Side-chain choices for a minibinder against a fungal thioesterase domain

A threonine sits just after a pair of glycines in a loop of the target, a thioesterase domain-containing protein from Pleosporaceae. Beside it, strands display phenylalanines and a leucine among polar and charged side chains. A 92-residue minibinder meets this site with its third and fourth helices.

Target sequence: MSSDAPNDPDILAHVEKYWEDRKPSSPIYQFLLDDIKLTYAAKGVVRARLPLTKNHVNTHGSIHGSVSATLVDWVGGVAIAAWDNRSKTGVSTDIHISYLSGAKDGDTIEIEGRADKVGGTLAFTTATISKVVDGKPGPIVAMGSHTKFIKV

Starting binder: SNEENDKIGKELKKEMKDLAKKVGLDKTKEFKDVLSKFVNAVKTKKVTQQDIKDLADKFVTVMIMAKLTEDELFRALRLATLLQRLLRRIMQ

Modelled complex:
Amino acid sequence: MSSDAPNDPDILAHVEKYWEDRKPSSPIYQFLLDDIKLTYAAKGVVRARLPLTKNHVNTHGSIHGSVSATLVDWVGGVAIAAWDNRSKTGVSTDIHISYLSGAKDGDTIEIEGRADKVGGTLAFTTATISKVVDGKPGPIVAMGSHTKFIKV
Amino acid sequence: SNEENDKIGKELKKEMKDLAKKVGLDKTKEFKDVLSKFVNAVKTKKVTQQDIKDLADKFVTVMIMAKLTEDELFRALRLATLLQRLLRRIMQ
């Protein structure tokens, strides 16, 4: 898969707490991401898995683009929290998403978020959503970029 | 096209200068340096992904040296987004 740094248990615990603190106050995140599980964290890098249910798909059983967009929005903040263990990650200024393939009710997806730069006022993140196949990330469902104003 | 990118660059330069003047930053070294880097990137058509992130971050950093109204902050953040979009087009 790559020569990524090993999982950092301290960073993982931090981003789990970051998410735990955010989930109750965000009905959109709570409705869509209640079952998301963080599985890996390192400085500025996180991975999580989400089993798709009927709440995540359209009437044809394919993942809504808005779910993918919510994941890109969500993981940007988590990746910034993973960069320097901050507890507040600011507000989004731009999100761009490319939709590359589908995923269905019953699939599990993996989202990876990376903080490409955490500047003095802006943080720049990227995200990749993949369908999990045989326990590993498979075809890419969507890719995104997400810029946040972090001076708050 | 390069012609379209040059036109957009001129428009963004003007908007950056207008906002900086409105908030009292247009004559500062910090603003002039950021504007010069943006103008040079558009002129030379040579810019990296890292340059784009650095320039956008620096622009917002300079603008918040002034105490901005909410509307002025939104204008600065919008301009930071637009300059990134232009420079990404140029990079490609």

All structures and binding effects described here are computed estimates, which only experiments could confirm. Each variant is made from and compared with the template, meaning the best design so far. Substitutions are always in the binder, and residues numbered 93 or higher belong to the target.

Q: What happens when the starting binder takes V60I in helix 3 and Q84Y in helix 4?

A: A large loss is predicted. Val60 rests against the target's Thr121, Leu122 and Phe149, while Gln84 grazes Leu122, Phe124 and Thr147. Both replacements add bulk and may crowd the interface, but the variant has no reliable modelled pose in which to check this.

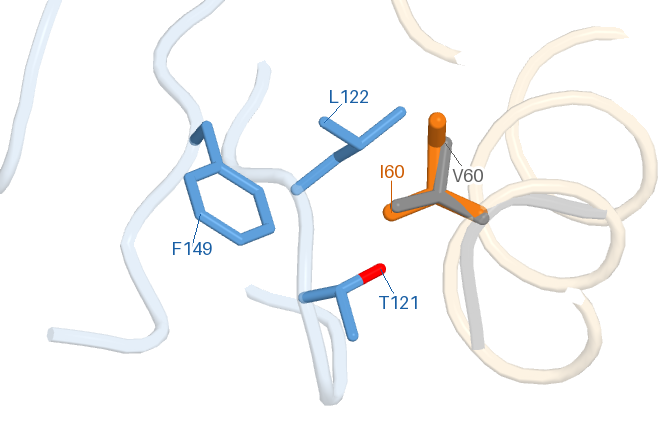
V60I on the template's pose, with the old side chain gray, the new one orange and target Thr121, Leu122 and Phe149 blue. These views use one predicted model apiece and draw its polar contacts as dashes; the text follows the consensus of the predictions, so the two can differ.

Q: How do Q50Y in helix 3 and R85N in helix 4 fare?

A: The variant is predicted to bind far more weakly. Gln50 only brushes the target's Lys117, but Arg85 forms a salt bridge with Asp94. Short, neutral asparagine cannot reproduce that pairing, which may be why no convincing pose emerges.

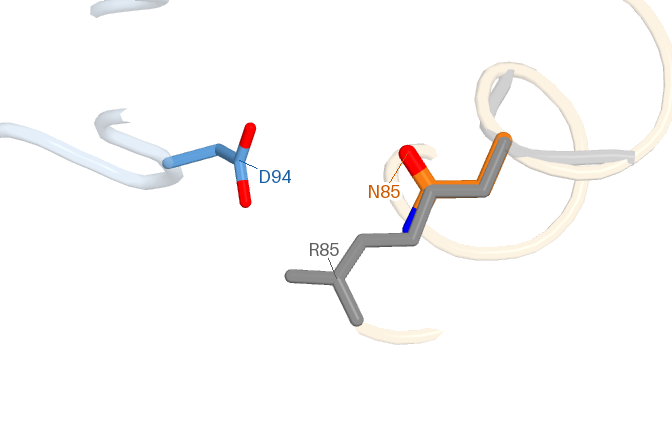
R85N on the template's pose, beside target Asp94.

Q: What follows from D51I and T61K, both in helix 3?

A: They are computed to be strongly unfavorable. Asp51 has no steady target contact, whereas Thr61 hydrogen-bonds to the loop threonine, Thr121. A long, charged lysine probably suits that close contact poorly, though the variant cannot be placed with confidence.

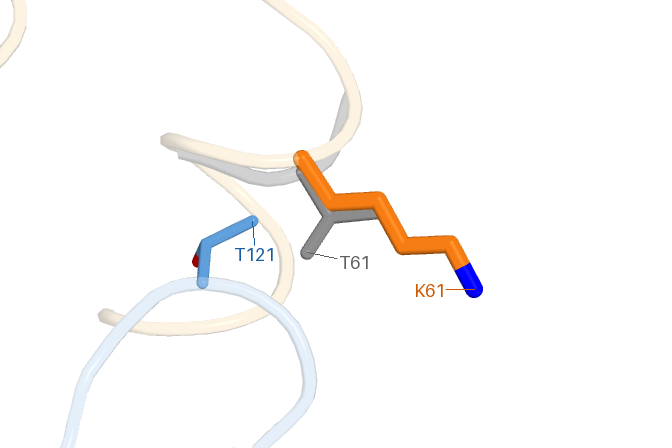
T61K beside target Thr121.

Q: What is the effect of E11Q in helix 1 with I64M in helix 3?

A: This is a predicted gain, and the variant becomes the template. Ile64 lies against the target's Thr121 and Lys151; the flexible, unbranched Met64 keeps Lys151 and trades Thr121 for the ring of Phe149. Elsewhere, the binder's Arg88 gains a salt bridge with Asp94. Position 11 has no steady target contact in either form, so methionine is the likelier cause, although it is not tested alone.

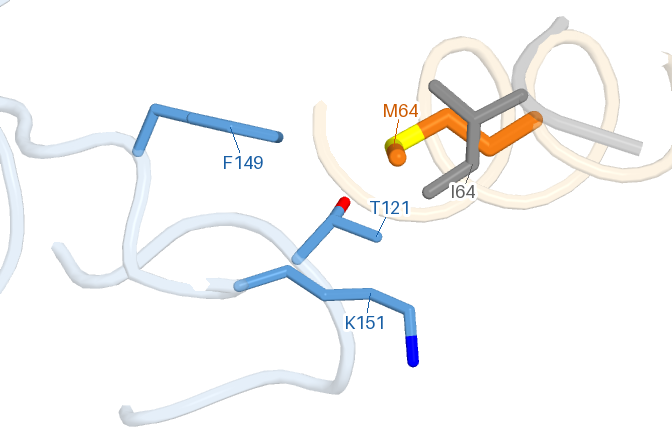
I64M with target Thr121, Phe149 and Lys151.

Q: How does this template respond to A56L in helix 3 and R88K in helix 4?

A: The result is inferior by the score. Leu56 touches the target's Phe124 as alanine does, adding no new partner. Lys88 keeps the positive charge but loses arginine's salt bridge with Asp94 and merely skims Ser145, which plausibly contributes to the loss.

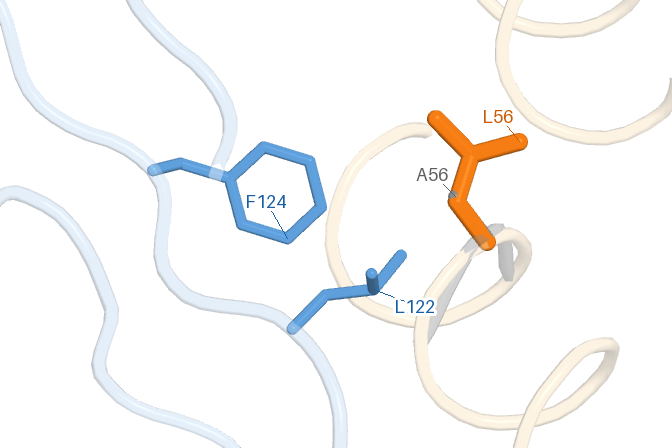
A56L near target Leu122 and Phe124.

Q: What about D54P and A56S, both in helix 3?

A: Much weaker binding is predicted, with no dependable pose. Proline removes the charge that pairs Asp54 with the target's Lys117, and it tends to disrupt helices. Serine puts a hydroxyl where Ala56 meets the nonpolar Phe124. Either could be costly.

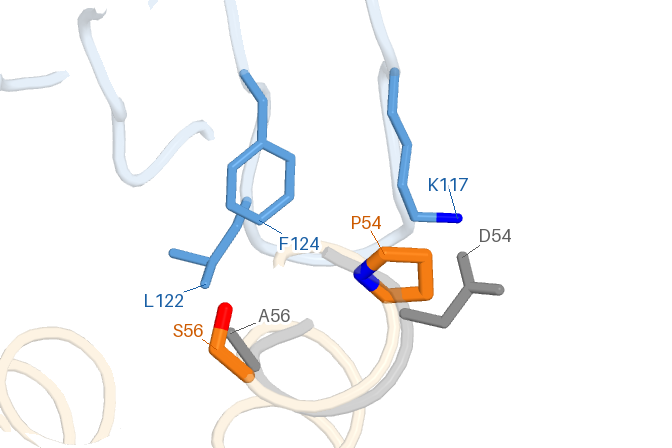
D54P and A56S on the template's pose, with target Lys117, Leu122 and Phe124.

Q: What do K53T and D57M do in the same helix?

A: They are computed to be unfavorable. Thr53 retains contact with the target's Phe124 but gives up lysine's salt bridge with Asp116 and its packing against Lys117. Asp57 hydrogen-bonds to the backbone of Gly120, Thr121 and Leu122, and to the Thr121 side chain. Met57 lies against Lys117, Gly119 and Leu122 without those bonds, suggesting that packing does not repay the lost polar contacts.

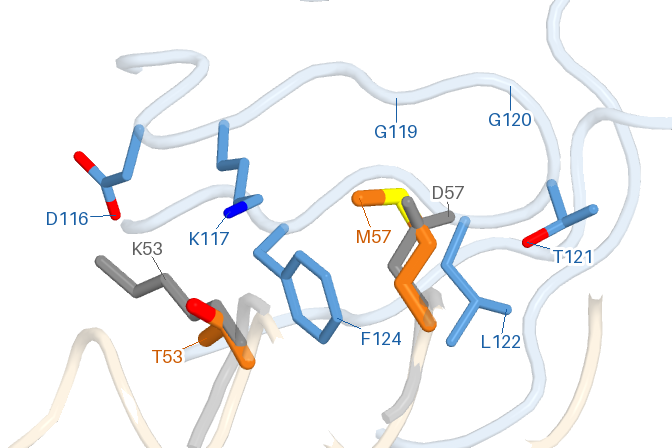
K53T and D57M with target Asp116, Lys117, Gly119 through Leu122, and Phe124.

Q: How does D57L fare alongside Q84T?

A: The predicted loss is large, and the binder's placement becomes uncertain. Leucine resembles aspartate in shape, but its side chain cannot accept hydrogen bonds from the target loop. In this template Gln84 hydrogen-bonds to the target's Thr147, which a shorter threonine may not reach.

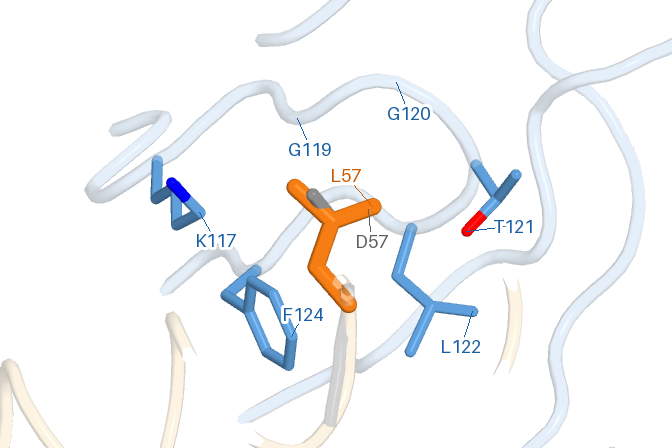
D57L on the template's pose, near target Gly119 through Leu122.

Q: What results from D57W together with A80I in helix 4?

A: The variant is far inferior by the score. Tryptophan replaces the compact carboxylate at the target loop with a bulky ring, and isoleucine enlarges a residue that just reaches Leu122. Crowding is plausible at both sites, but there is no trustworthy pose to show it.

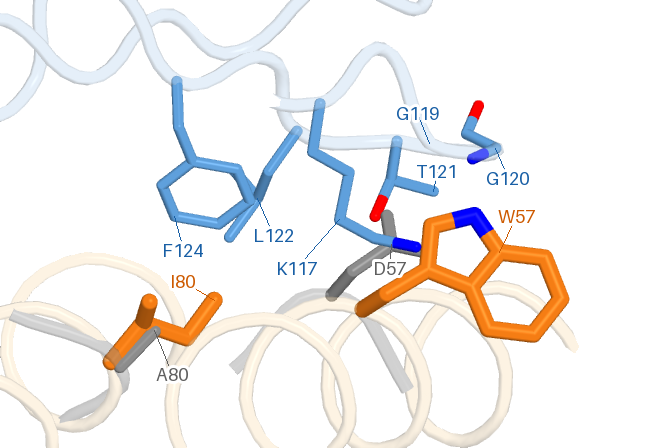
D57W and A80I on the template's pose, with target Gly119 through Leu122, and Phe124.

Q: And D57H with T81R in helix 4?

A: This pair is computed to be highly unfavorable. Histidine can form hydrogen bonds, but lacks the charge and geometry that Asp57 offers the loop. Thr81 rests against the target's Asp94, so arginine there might seem well placed for a salt bridge, yet no credible complex is obtained.

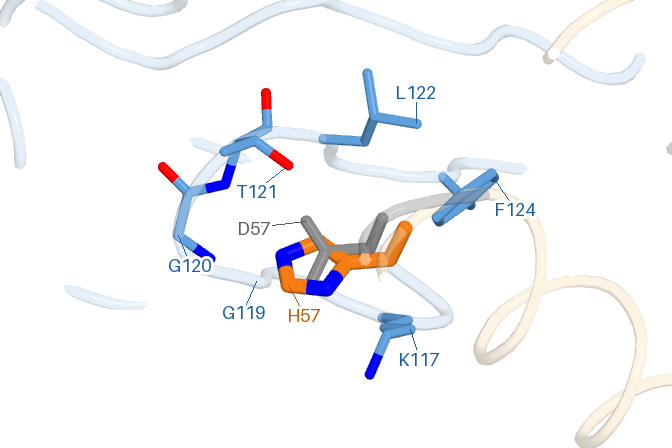
D57H near target Gly120, Thr121 and Leu122.

Q: What comes of T61S and T81V?

A: Predicted binding is essentially unchanged, and the template stays. Ser61 loses threonine's hydrogen bond and only grazes the target's Thr121. Valine, similar in shape to Thr81 but nonpolar, shifts its contact from Asp94 to Thr93. Both positions appear to tolerate conservative changes, unless opposing effects cancel.

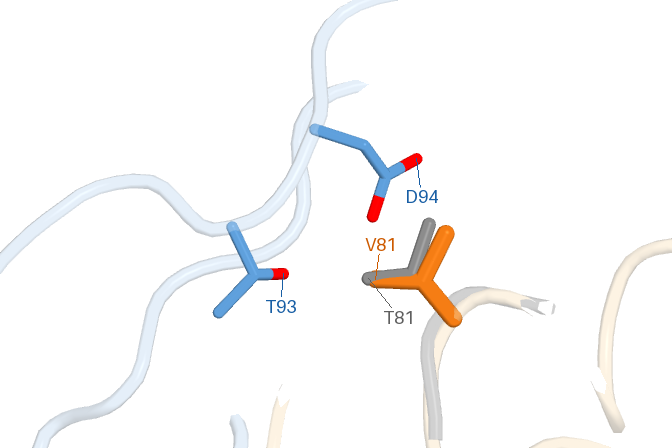
T81V with target Thr93 and Asp94.

Q: How do D57V and Q84F compare with the template?

A: They are predicted to bind much more weakly, and no clear pose is found. Valine cannot make aspartate's side-chain bonds to the target loop and is a poorer fit for helices than most nonpolar residues. Phenylalanine removes the amide with which Gln84 bonds to Thr147.

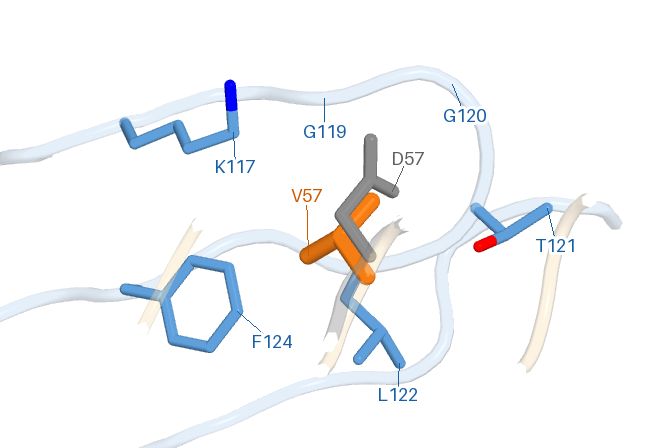
D57V on the template's pose, near target Gly119 through Leu122.

Q: What if D57M is paired with L73F in helix 4?

A: A large loss is predicted. Methionine again removes the carboxylate facing the target loop, while phenylalanine enlarges a leucine that sits against Phe149. Unlike the earlier Met57 variant, this one lacks a reliable pose, so the ring at 73 may add a penalty of its own.

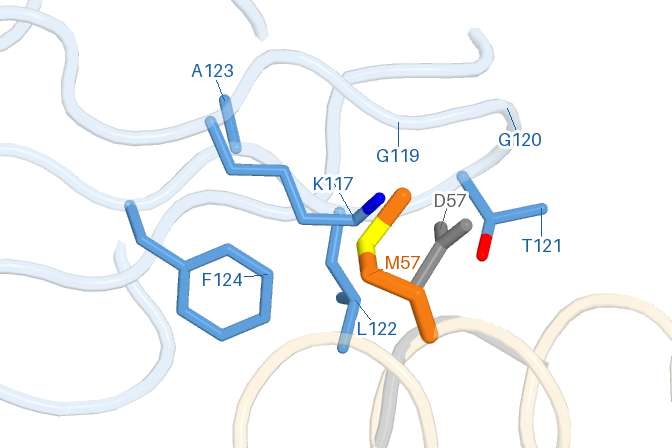
D57M on the template's pose, with target Lys117 and Gly119 through Phe124.

Q: What is the outcome of Q50M with D57L?

A: It is far inferior by the score, with no settled placement. Gln50 makes only glancing contact with the target's Lys117, so suspicion falls mainly on the loss of Asp57 and its hydrogen bonds, though the pairing cannot prove it.

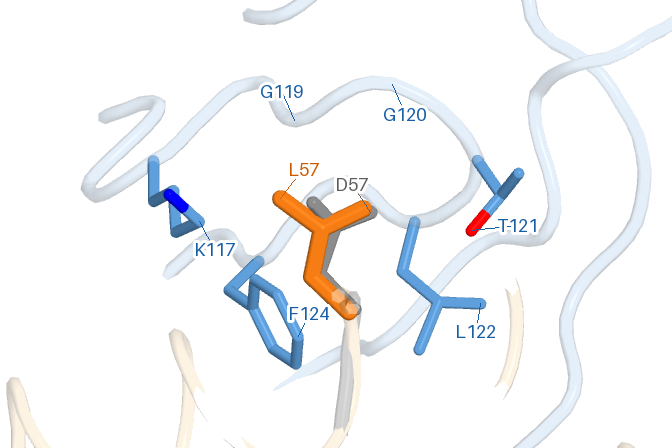
D57L on the template's pose, with target Lys117, Gly120 and Thr121.

Q: What happens with K53Y in helix 3 and M91R at the end of helix 4?

A: The variant is predicted to bind far more tightly and becomes the template. Tyr53 replaces lysine's salt bridge to the target's Asp116 with a hydrogen bond, and lies against Asp116, Lys117 and Phe124. The binder's Asp57 and Gln84 also gain packing against Phe124. A ring tipped with a hydroxyl seems well suited to this partly polar, partly aromatic patch. Neither residue at 91 contacts the target steadily, which points to tyrosine without isolating it.

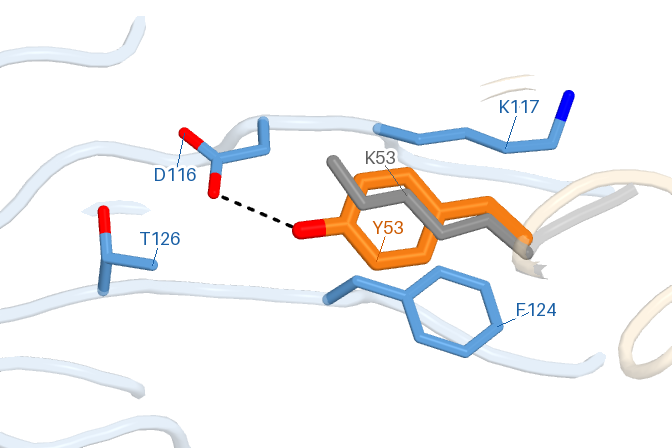
K53Y with target Asp116, Lys117, Phe124 and Thr126.

Q: How do A80L and Q84I, a turn apart in helix 4, affect this template?

A: They are computed to be very unfavorable. Ala80 lightly touches the target's Leu122, and Gln84 now rests on Phe124. Nonpolar replacements look chemically compatible, but their branched shapes may not fit; the modelled pose is too uncertain to tell.

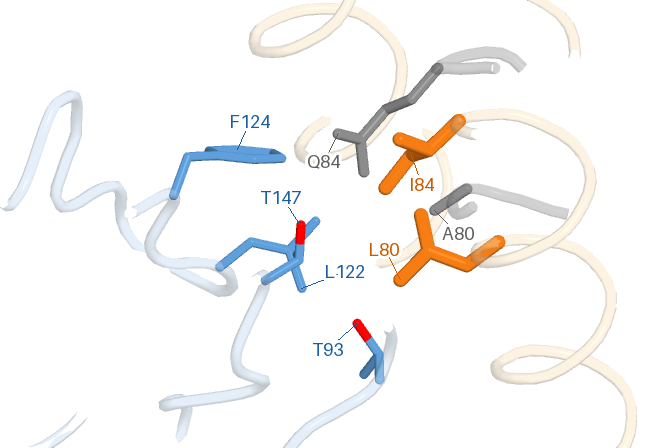
A80L and Q84I with target Thr93, Leu122, Phe124 and Thr147.

Q: What do Y53W and A56R bring to helix 3?

A: They bring a large predicted loss. Trp53 keeps tyrosine's packing partners but loses the hydrogen bond to the target's Asp116. Arg56 extends well beyond alanine's contact with Phe124, hydrogen-bonding to Thr93 and Thr147, touching Leu122 and forming a salt bridge with Asp94. Meanwhile the binder's Thr81 and Arg85 lose Asp94, and Gln84 loses Phe124. Arginine may be displacing helix 4, so that its new contacts come at the expense of existing ones.

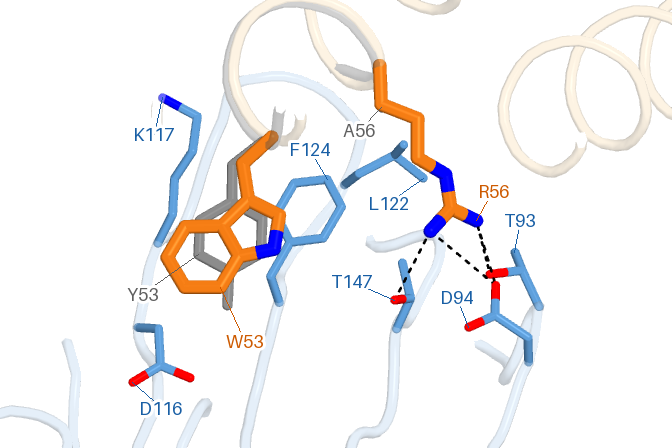
Y53W and A56R with target Thr93, Asp94, Asp116, Phe124 and Thr147.

Q: What is the effect of K45R in a binder loop and D71E in helix 4?

A: The pair is computed to be about neutral, and the template is kept. Both substitutions preserve charge, and neither position has a steady target contact before or after.

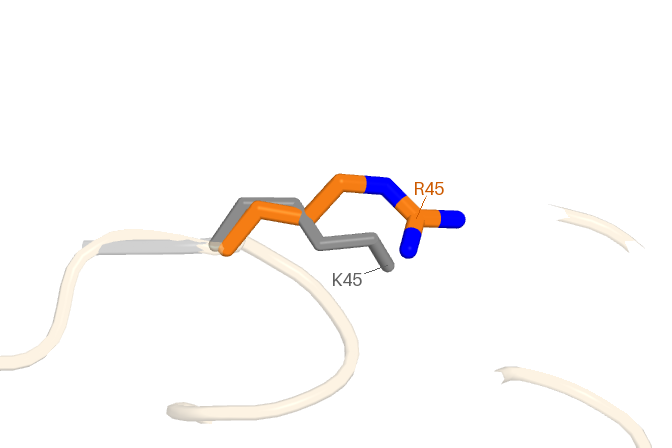
K45R, with no target residue close enough to be drawn.

The best design overall carries E11Q, K53Y, I64M and M91R. It is predicted to bind far more tightly than the starting binder, and its interface is modelled with confidence.

Final binder: SNEENDKIGKQLKKEMKDLAKKVGLDKTKEFKDVLSKFVNAVKTKKVTQQDIYDLADKFVTVMMMAKLTEDELFRALRLATLLQRLLRRIRQ

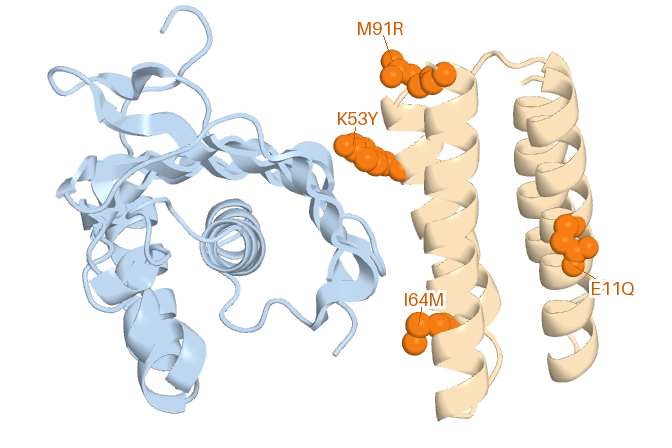
The final complex, with the target pale blue, the binder pale orange and side chains that differ from the start as orange spheres.

Against this target, the predictions favor a binder whose third helix presents aspartate at 57 to the backbone of the target's Gly120, Thr121 and Leu122. Every variant replacing it is predicted to lose ground, although each carries a second substitution. Nearby, the preferred design has tyrosine at 53, hydrogen-bonding to Asp116 while covering Lys117 and Phe124, an acidic residue at 54 for Lys117, and a small alanine at 56 against Phe124.

Around the target's Phe149, the predictions favor moderately sized nonpolar side chains: the binder's Val60, Met64, Leu73 and Leu77. Helix 4 adds Gln84 against Phe124 and a positive Arg85 for Asp94, while small side chains appear sufficient at 61 and 81. With the caution that all substitutions come in pairs, the computed results argue against proline in helix 3, extra bulk at 56, 60, 73 or 80, long cationic side chains at 61 or 81, and replacing Gln84 with an aromatic or branched residue.